Engineer: The target is an RNA recognition motif-containing protein from Chitinophagaceae.

Target sequence: MTIQVHNLSADMTDRQLRKIFETFGVVVTATVSRNQFNGRSNRHGLVEMLKLADGENAINSLDRSIIDGKIISVSVSNEY

Starting nanobody, numbered sequentially like the target: EVQLVESGGGLVQAGGSLRLSCVASGIIIGNSTYAWYRQPPGNERDWVATILGNLTWYADSVKGRFTVSRDNAKNTLYLQMNSLEPEDTATYYCWDKRYEIWGQGTLVTVSS

Backbone model:
């Protein structure tokens, strides 16, 4: 299951994003989207979790929560 | 019935400490996101701290003075408040993101 995260803090790293989702299960990948030219965070992330149920639990527990002072949005990434 | 009940508030002098408790009933404290908020008199409710598993985040105004924790065996969340200042005066609320519920609040008054 691939999960998208919006409104991350500007200081959020791939490692921190991974640790957040590792609370819910095995994380395959966790990546903060960054501008290719200056390396600044786009404040968006993608997380791939191994198990569907773990991804669903993560969405239910994290969506609209405050992480590092920001209200984040967490949802299934639409890969039709 | 699902409830969060805060306690431990009271009157304390500046420089003092308090520990707030948030006891859950009807649910089991688990792998949700939990937060403490506070509402100063006549003001909006402000975020104080978040706890998720072993991860914690704090508002800049309380960083280094406040510690959030949980005790799953007692089904309780804690907020340890040290080095209290008059600007910490507020009603403190706990919050469970998964169930989207608030407690009734506990008043903390810090006198100079």
């Amino acid at each position: 299951m691939t999960i998208q995260v919006h409104n991350l803090s500007a200081d959020m790293t791939d490692r921190q994003l991974r640790k957040i989702f590792e609370t819910f299960g095995v994380v395959v990948t966790a990546t903060v989207s960054r501008n290719q030219f200056n390396g600044r965070s786009n404040r968006h992330g993608l997380v791939e979790m191994l198990k569907l149920a773990d991804g669903e639990n993560a969405i239910n527990s994290l969506d609209r929560s405050i992480i590092d002072g920001k209200i984040i949005s967490v949802s299934v990434s639409n890969e039709y | 019935e699902v409830q969060l009940v805060e306690s431990g508030g009271g009157l304390v002098q500046a420089g003092g400490s308090l520990r707030l408790s948030c006891v859950a009933s009807g649910i089991i404290i688990g792998n949700s996101t939990y937060a403490w908020y506070r509402q100063p008199p006549g003001n909006e409710r402000d975020w104080v701290a978040t706890i998720l598993g072993n991860l914690t985040w704090y508002a800049d105004s309380v960083k280094g003075r406040f510690t959030v924790s949980r005790d799953n065996a007692k089904n309780t969340l804690y907020l340890q408040m040290n080095s209290l200042e008059p600007e910490d005066t507020a009603t403190y609320y706990c919050w469970d993101k998964r169930y989207e519920i608030w407690g009734q609040g506990t008043l903390v008054t810090v006198s100079s």

Analyst: All structures and binding effects discussed here are computed, not measured.

Engineer: How would T50L+L55F change the interaction with the target?

Analyst: It is predicted to weaken it greatly. In the binder's CDR2, T50 hydrogen-bonds to the backbone of target I66, and L55 rests against K19 and I20 on a target helix. Leucine cannot make that bond, and phenylalanine needs more room. Either could be responsible, and the variant has no reliable pose to tell us which.

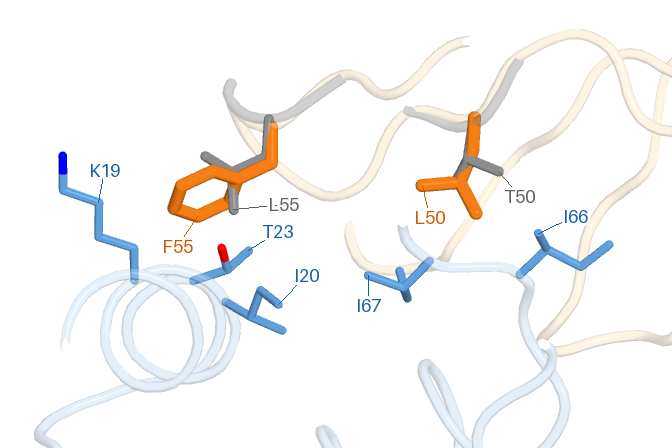
T50L+L55F overlaid on the earlier pose near target K19, I20 and I66, with old side chains gray, new ones orange and target residues blue. Throughout, dashed lines are the polar contacts of just the one model drawn; some don't hold up in repeat predictions, and the text doesn't count them.

Engineer: Suppose someone swaps in S32G. Is that an upgrade for binding?

Analyst: No, a predicted downgrade from the incumbent, our best design so far. S32 in CDR1 only grazes target S61, so contacts explain little of why the placement becomes uncertain. Glycine may make the loop too flexible.

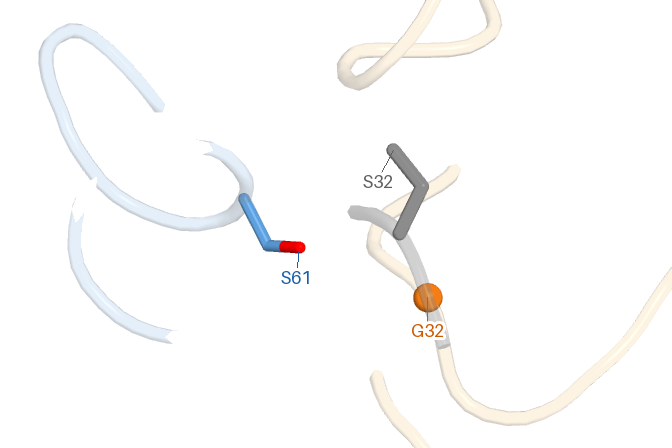
S32G beside target S61.

Engineer: Would you expect T33R+L52N to help this binder engage the target?

Analyst: No, it should hinder engagement severely. T33 in CDR1 hydrogen-bonds to the backbone of target S61 and lies against S65, while L52 in CDR2 covers target T23 and F24. No dependable pose emerges. Arginine may be too long, or asparagine too polar for the surface around F24.

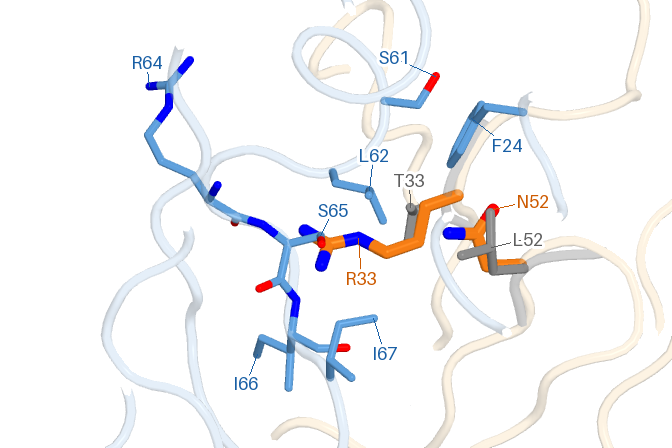
T33R+L52N overlaid on the earlier pose near target F24, S61 and S65.

Engineer: Is binding better after T50V+L55F, or not?

Analyst: Not. It's predicted to be much worse, with no settled pose. Valine keeps threonine's shape but lacks the hydroxyl for bonding to target I66. That suggests shape alone is insufficient, but L55F appears in both this round and the T50L round, and could account for both declines.

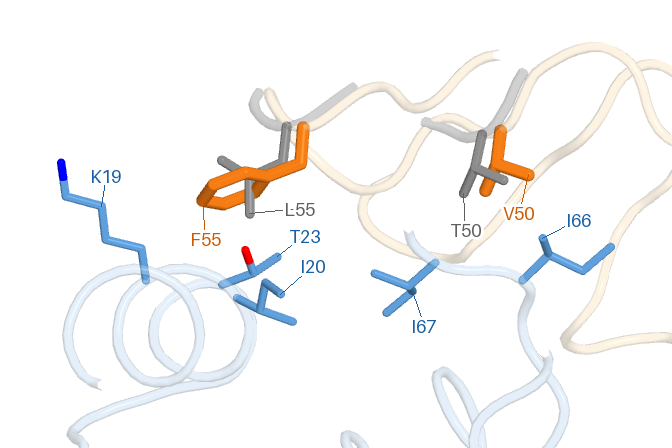
T50V+L55F near target K19, I20 and I66.

Engineer: If you tried T50L+W57Y, what would you anticipate for binding?

Analyst: A steep predicted decline. The binder's W57, in CDR2, spreads across target I20, I67 and D68, bridging helix and strand. Tyrosine offers a smaller ring, and T50L again removes the hydroxyl beside target I66. The model cannot place this variant firmly, and the two effects remain entangled.

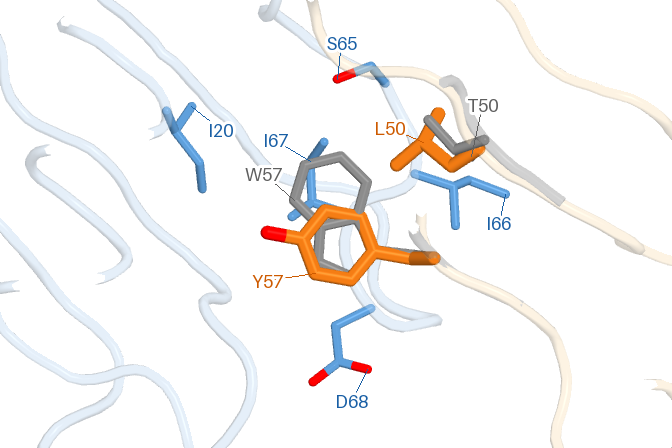
T50L+W57Y overlaid on the earlier pose near target I20, I66, I67 and D68.

Engineer: Is L55K+E100D likely to hurt the interaction?

Analyst: Yes, it likely hurts a great deal. E100 in CDR3 forms a salt bridge with target R64, and aspartate keeps the charge with less reach. L55K puts a positive charge where leucine meets target K19, which could be repulsive. Both are plausible causes, but there is no trustworthy pose to check.

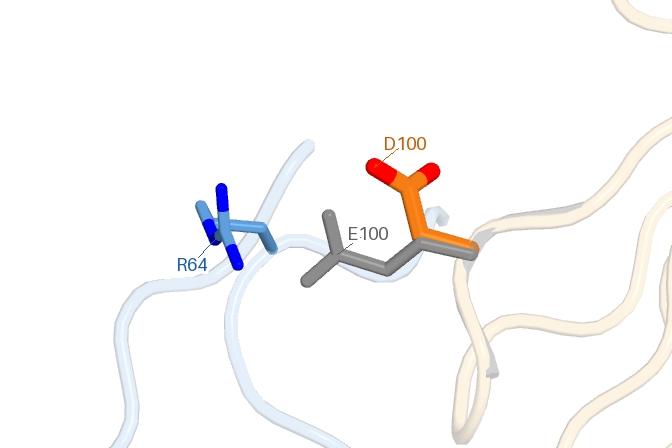
E100D overlaid on the earlier pose beside target R64.

Engineer: How would T33S change the interaction?

Analyst: It should weaken it, and the pose becomes uncertain. Serine keeps a hydroxyl that could bond to the backbone of target S61, but loses threonine's methyl group. I infer that the branched shape against target S65 matters.

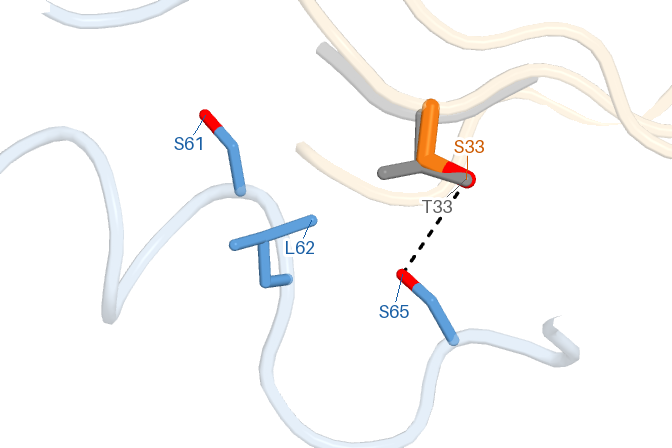
T33S near target S61, L62 and S65.

Engineer: Would swapping in S32I be an upgrade?

Analyst: No, a downgrade in the predictions. Serine's faint contact with target S61 gives way to a variant with no clear placement. Since both glycine and isoleucine do worse, this binder position may prefer a polar side chain.

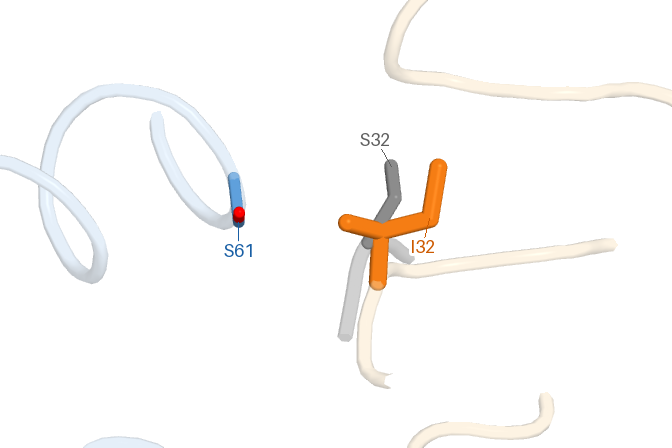
S32I beside target S61.

Engineer: Would you expect E100L to help engagement?

Analyst: No, it should hinder it. Leucine cannot form glutamate's salt bridge with target R64, and the pose is no longer well defined. As the only mutation this round, it is more direct evidence that the binder benefits from an acid there.

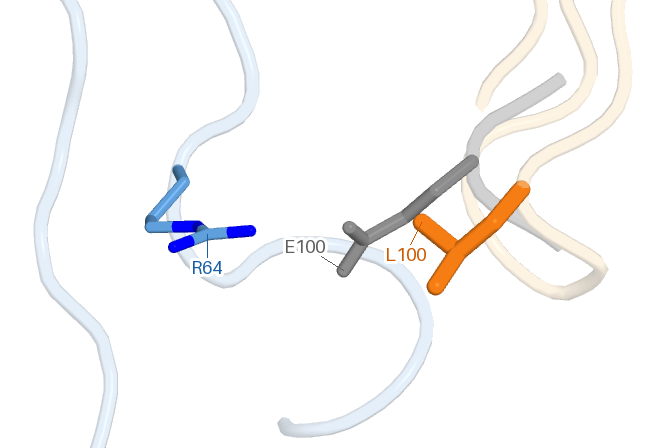
E100L beside target R64.

Engineer: Is binding better after L52G+G53Y?

Analyst: No, the prediction is far worse. In CDR2, L52G removes the side chain covering target T23 and F24, while G53Y adds a large ring where glycine just brushes T23. No convincing pose results. Lost packing, crowding or an altered loop shape could each contribute.

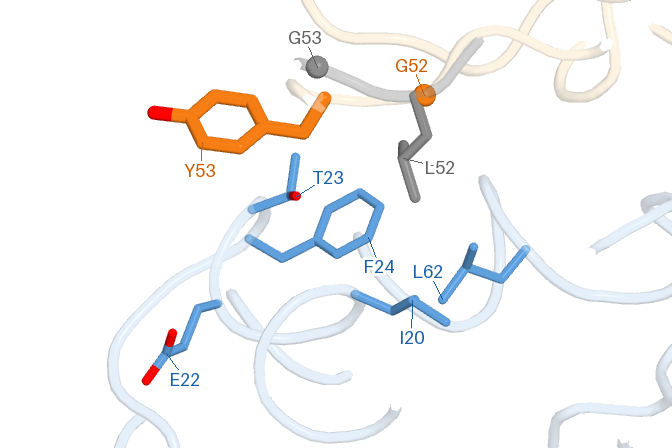
L52G+G53Y overlaid on the earlier pose near target T23 and F24.

Engineer: What would you anticipate from I29L+S32N?

Analyst: A predicted improvement, so this becomes the incumbent. In CDR1, position 29 has no lasting target contact before or after, and N32, like serine, only grazes target S61. The gains are elsewhere: binder N31 now packs against target T23 and hydrogen-bonds to its backbone, and binder L52 reaches target I20. The loop may sit better against the helix, though neither mutation can be credited separately.

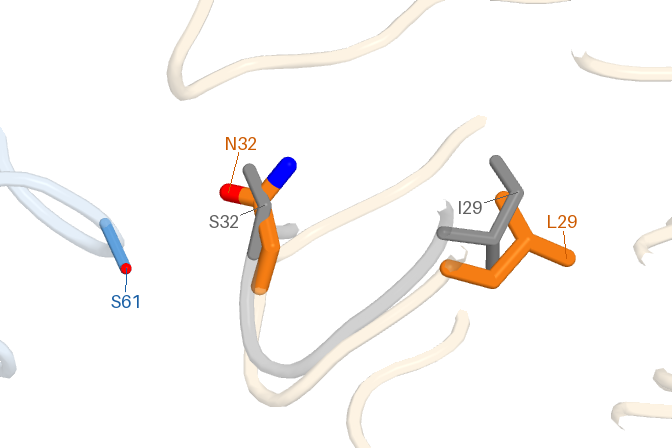
I29L+S32N, with target S61 shown.

Engineer: Is Y58L+K97H likely to hurt the interaction?

Analyst: No, it should actually help, and both mutations are carried forward. K97 in CDR3 hydrogen-bonds to the backbone of target D63 and packs along D63, R64 and S65, but its positive charge sits near R64. H97 keeps the D63 bond and the packing on R64 and S65, and adds a bond to the S65 backbone. Being mostly neutral, it probably eases the repulsion too.

Binder L52 loses touch with target I20, and position 58 in CDR2 makes no consistent contact with either side chain. Histidine offers the more visible explanation, but this round doesn't isolate it.

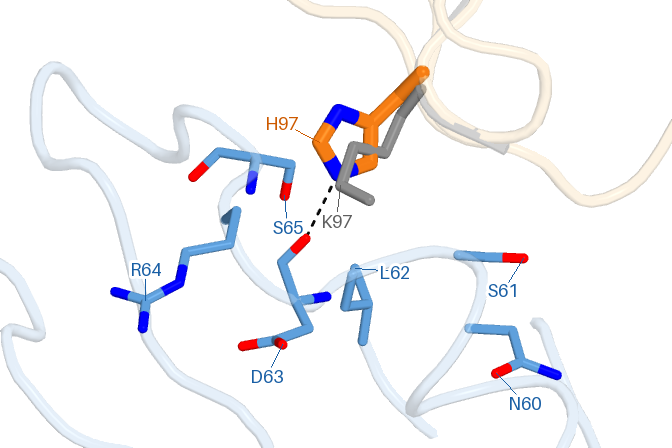
K97H near target D63, R64 and S65.

Engineer: How would T33V change the interaction?

Analyst: It is predicted to strengthen it, so V33 joins the incumbent. Valine gives up the hydrogen bond to the backbone of target S61 but still packs against S65, and binder L52 regains target I20. Serine keeps the hydroxyl and does worse, whereas valine keeps the branching and does better. That suggests fit matters more here than the bond, perhaps because a sheltered hydroxyl pays a price for leaving water.

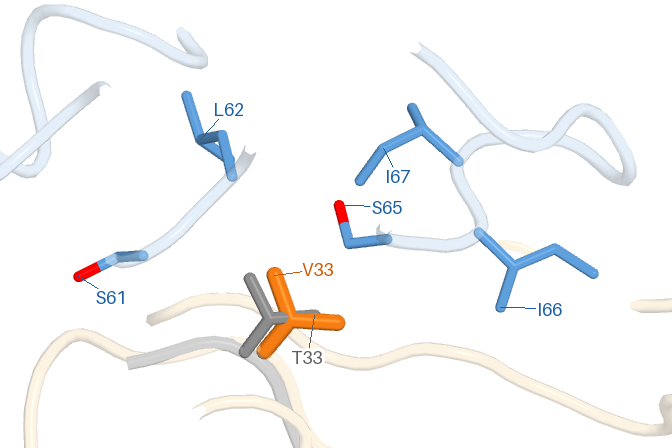
T33V near target S61, L62 and S65.

Engineer: Suppose someone swaps in H97E. An upgrade?

Analyst: No, a large predicted downgrade. Glutamate still touches target S65, but loses histidine's bonds to the D63 and S65 backbone and its packing on R64. An acid might seem suited to a nearby arginine, yet no salt bridge appears. The site probably wants a hydrogen-bond donor for its backbone carbonyls, which lysine and histidine can supply and charged glutamate cannot.

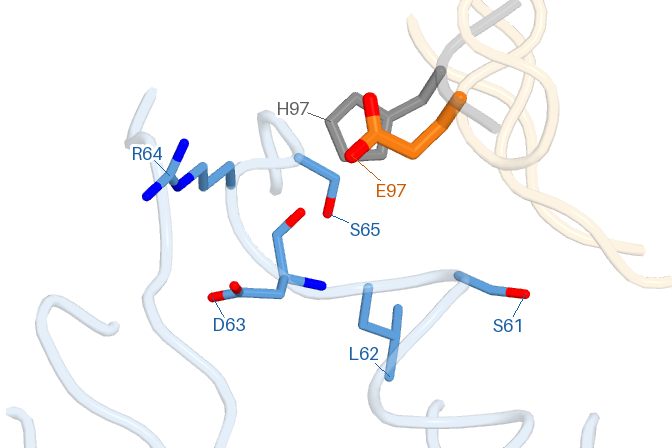
H97E near target D63, R64 and S65.

Engineer: Would you expect L52F to help engagement?

Analyst: No, it should hinder it considerably. Phenylalanine keeps leucine's contacts with target I20, T23 and F24 and adds L62, while binder N31 stops packing against target T23. Those changes don't readily explain so large a drop. The ring may overfill the space and displace CDR1, so touching more of the target need not mean fitting better.

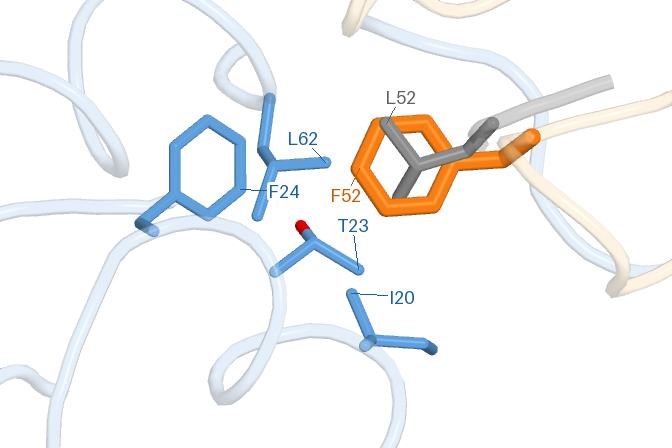
L52F among target I20, T23, F24 and L62.

Engineer: Is binding better after W57I+H97Y, or not?

Analyst: Not. It's expected to be much worse, and the pose is unresolved. Isoleucine has far less surface than tryptophan to span target I20, I67 and D68. Tyrosine is longer than histidine and may miss the backbone of target D63 and S65. Both ends of the interface change, so I can't apportion the loss.

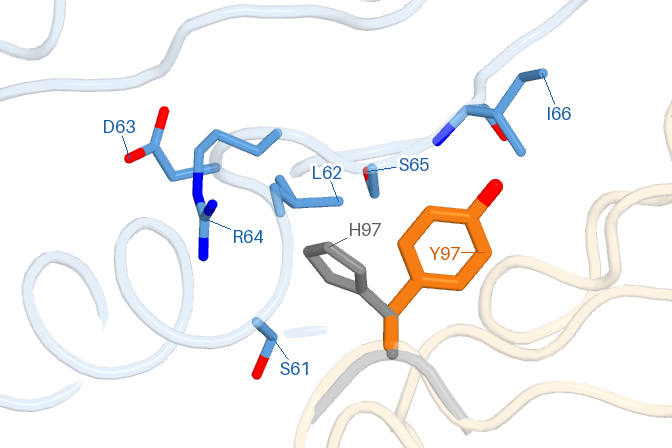
H97Y overlaid on the earlier pose near target D63, R64 and S65.

Engineer: Which design comes out best overall?

Analyst: The one carrying I29L+S32N+T33V+Y58L+K97H. Its predicted binding is far better than the starting design's, and its modelled interface is confident. In that final model, binder N32 hydrogen-bonds to target S61, and binder R98 to target N57 and S61.

Its sequence is: EVQLVESGGGLVQAGGSLRLSCVASGIILGNNVYAWYRQPPGNERDWVATILGNLTWLADSVKGRFTVSRDNAKNTLYLQMNSLEPEDTATYYCWDHRYEIWGQGTLVTVSS

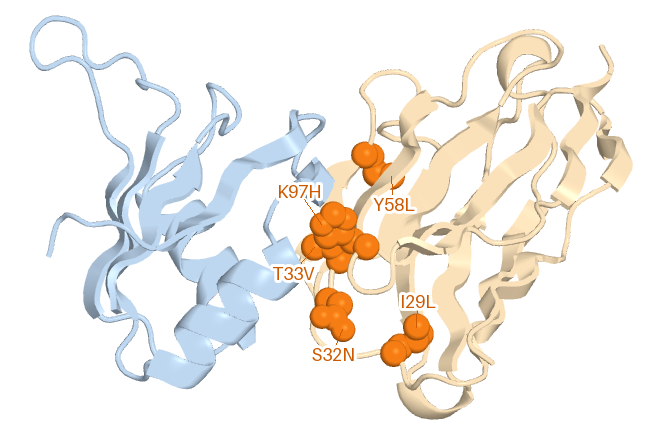
The final complex, with the target pale blue, the binder pale orange and the side chains that differ from the start as orange spheres.

Engineer: So what does this target want from a binder?

Analyst: The predictions favor close-fitting hydrophobic side chains across its helix and strand. Binder L52 covers target I20, T23 and F24, L55 meets K19 and I20, W57 spans I20, I67 and D68, and framework W47 lies against I66, D68 and G69. Binder T50 adds a hydrogen bond to the I66 backbone. The case for keeping T50, L55 and W57 rests on contacts and paired mutations, and W47 is untested.

Around target S61 to S65, they favor a polar residue such as asparagine at binder position 32, a small branched valine at 33, a mostly neutral donor such as histidine at 97, and glutamate at 100 to pair with target R64. They disfavor glycine or isoleucine at 32, serine at 33, phenylalanine at 52, glutamate at 97 and leucine at 100.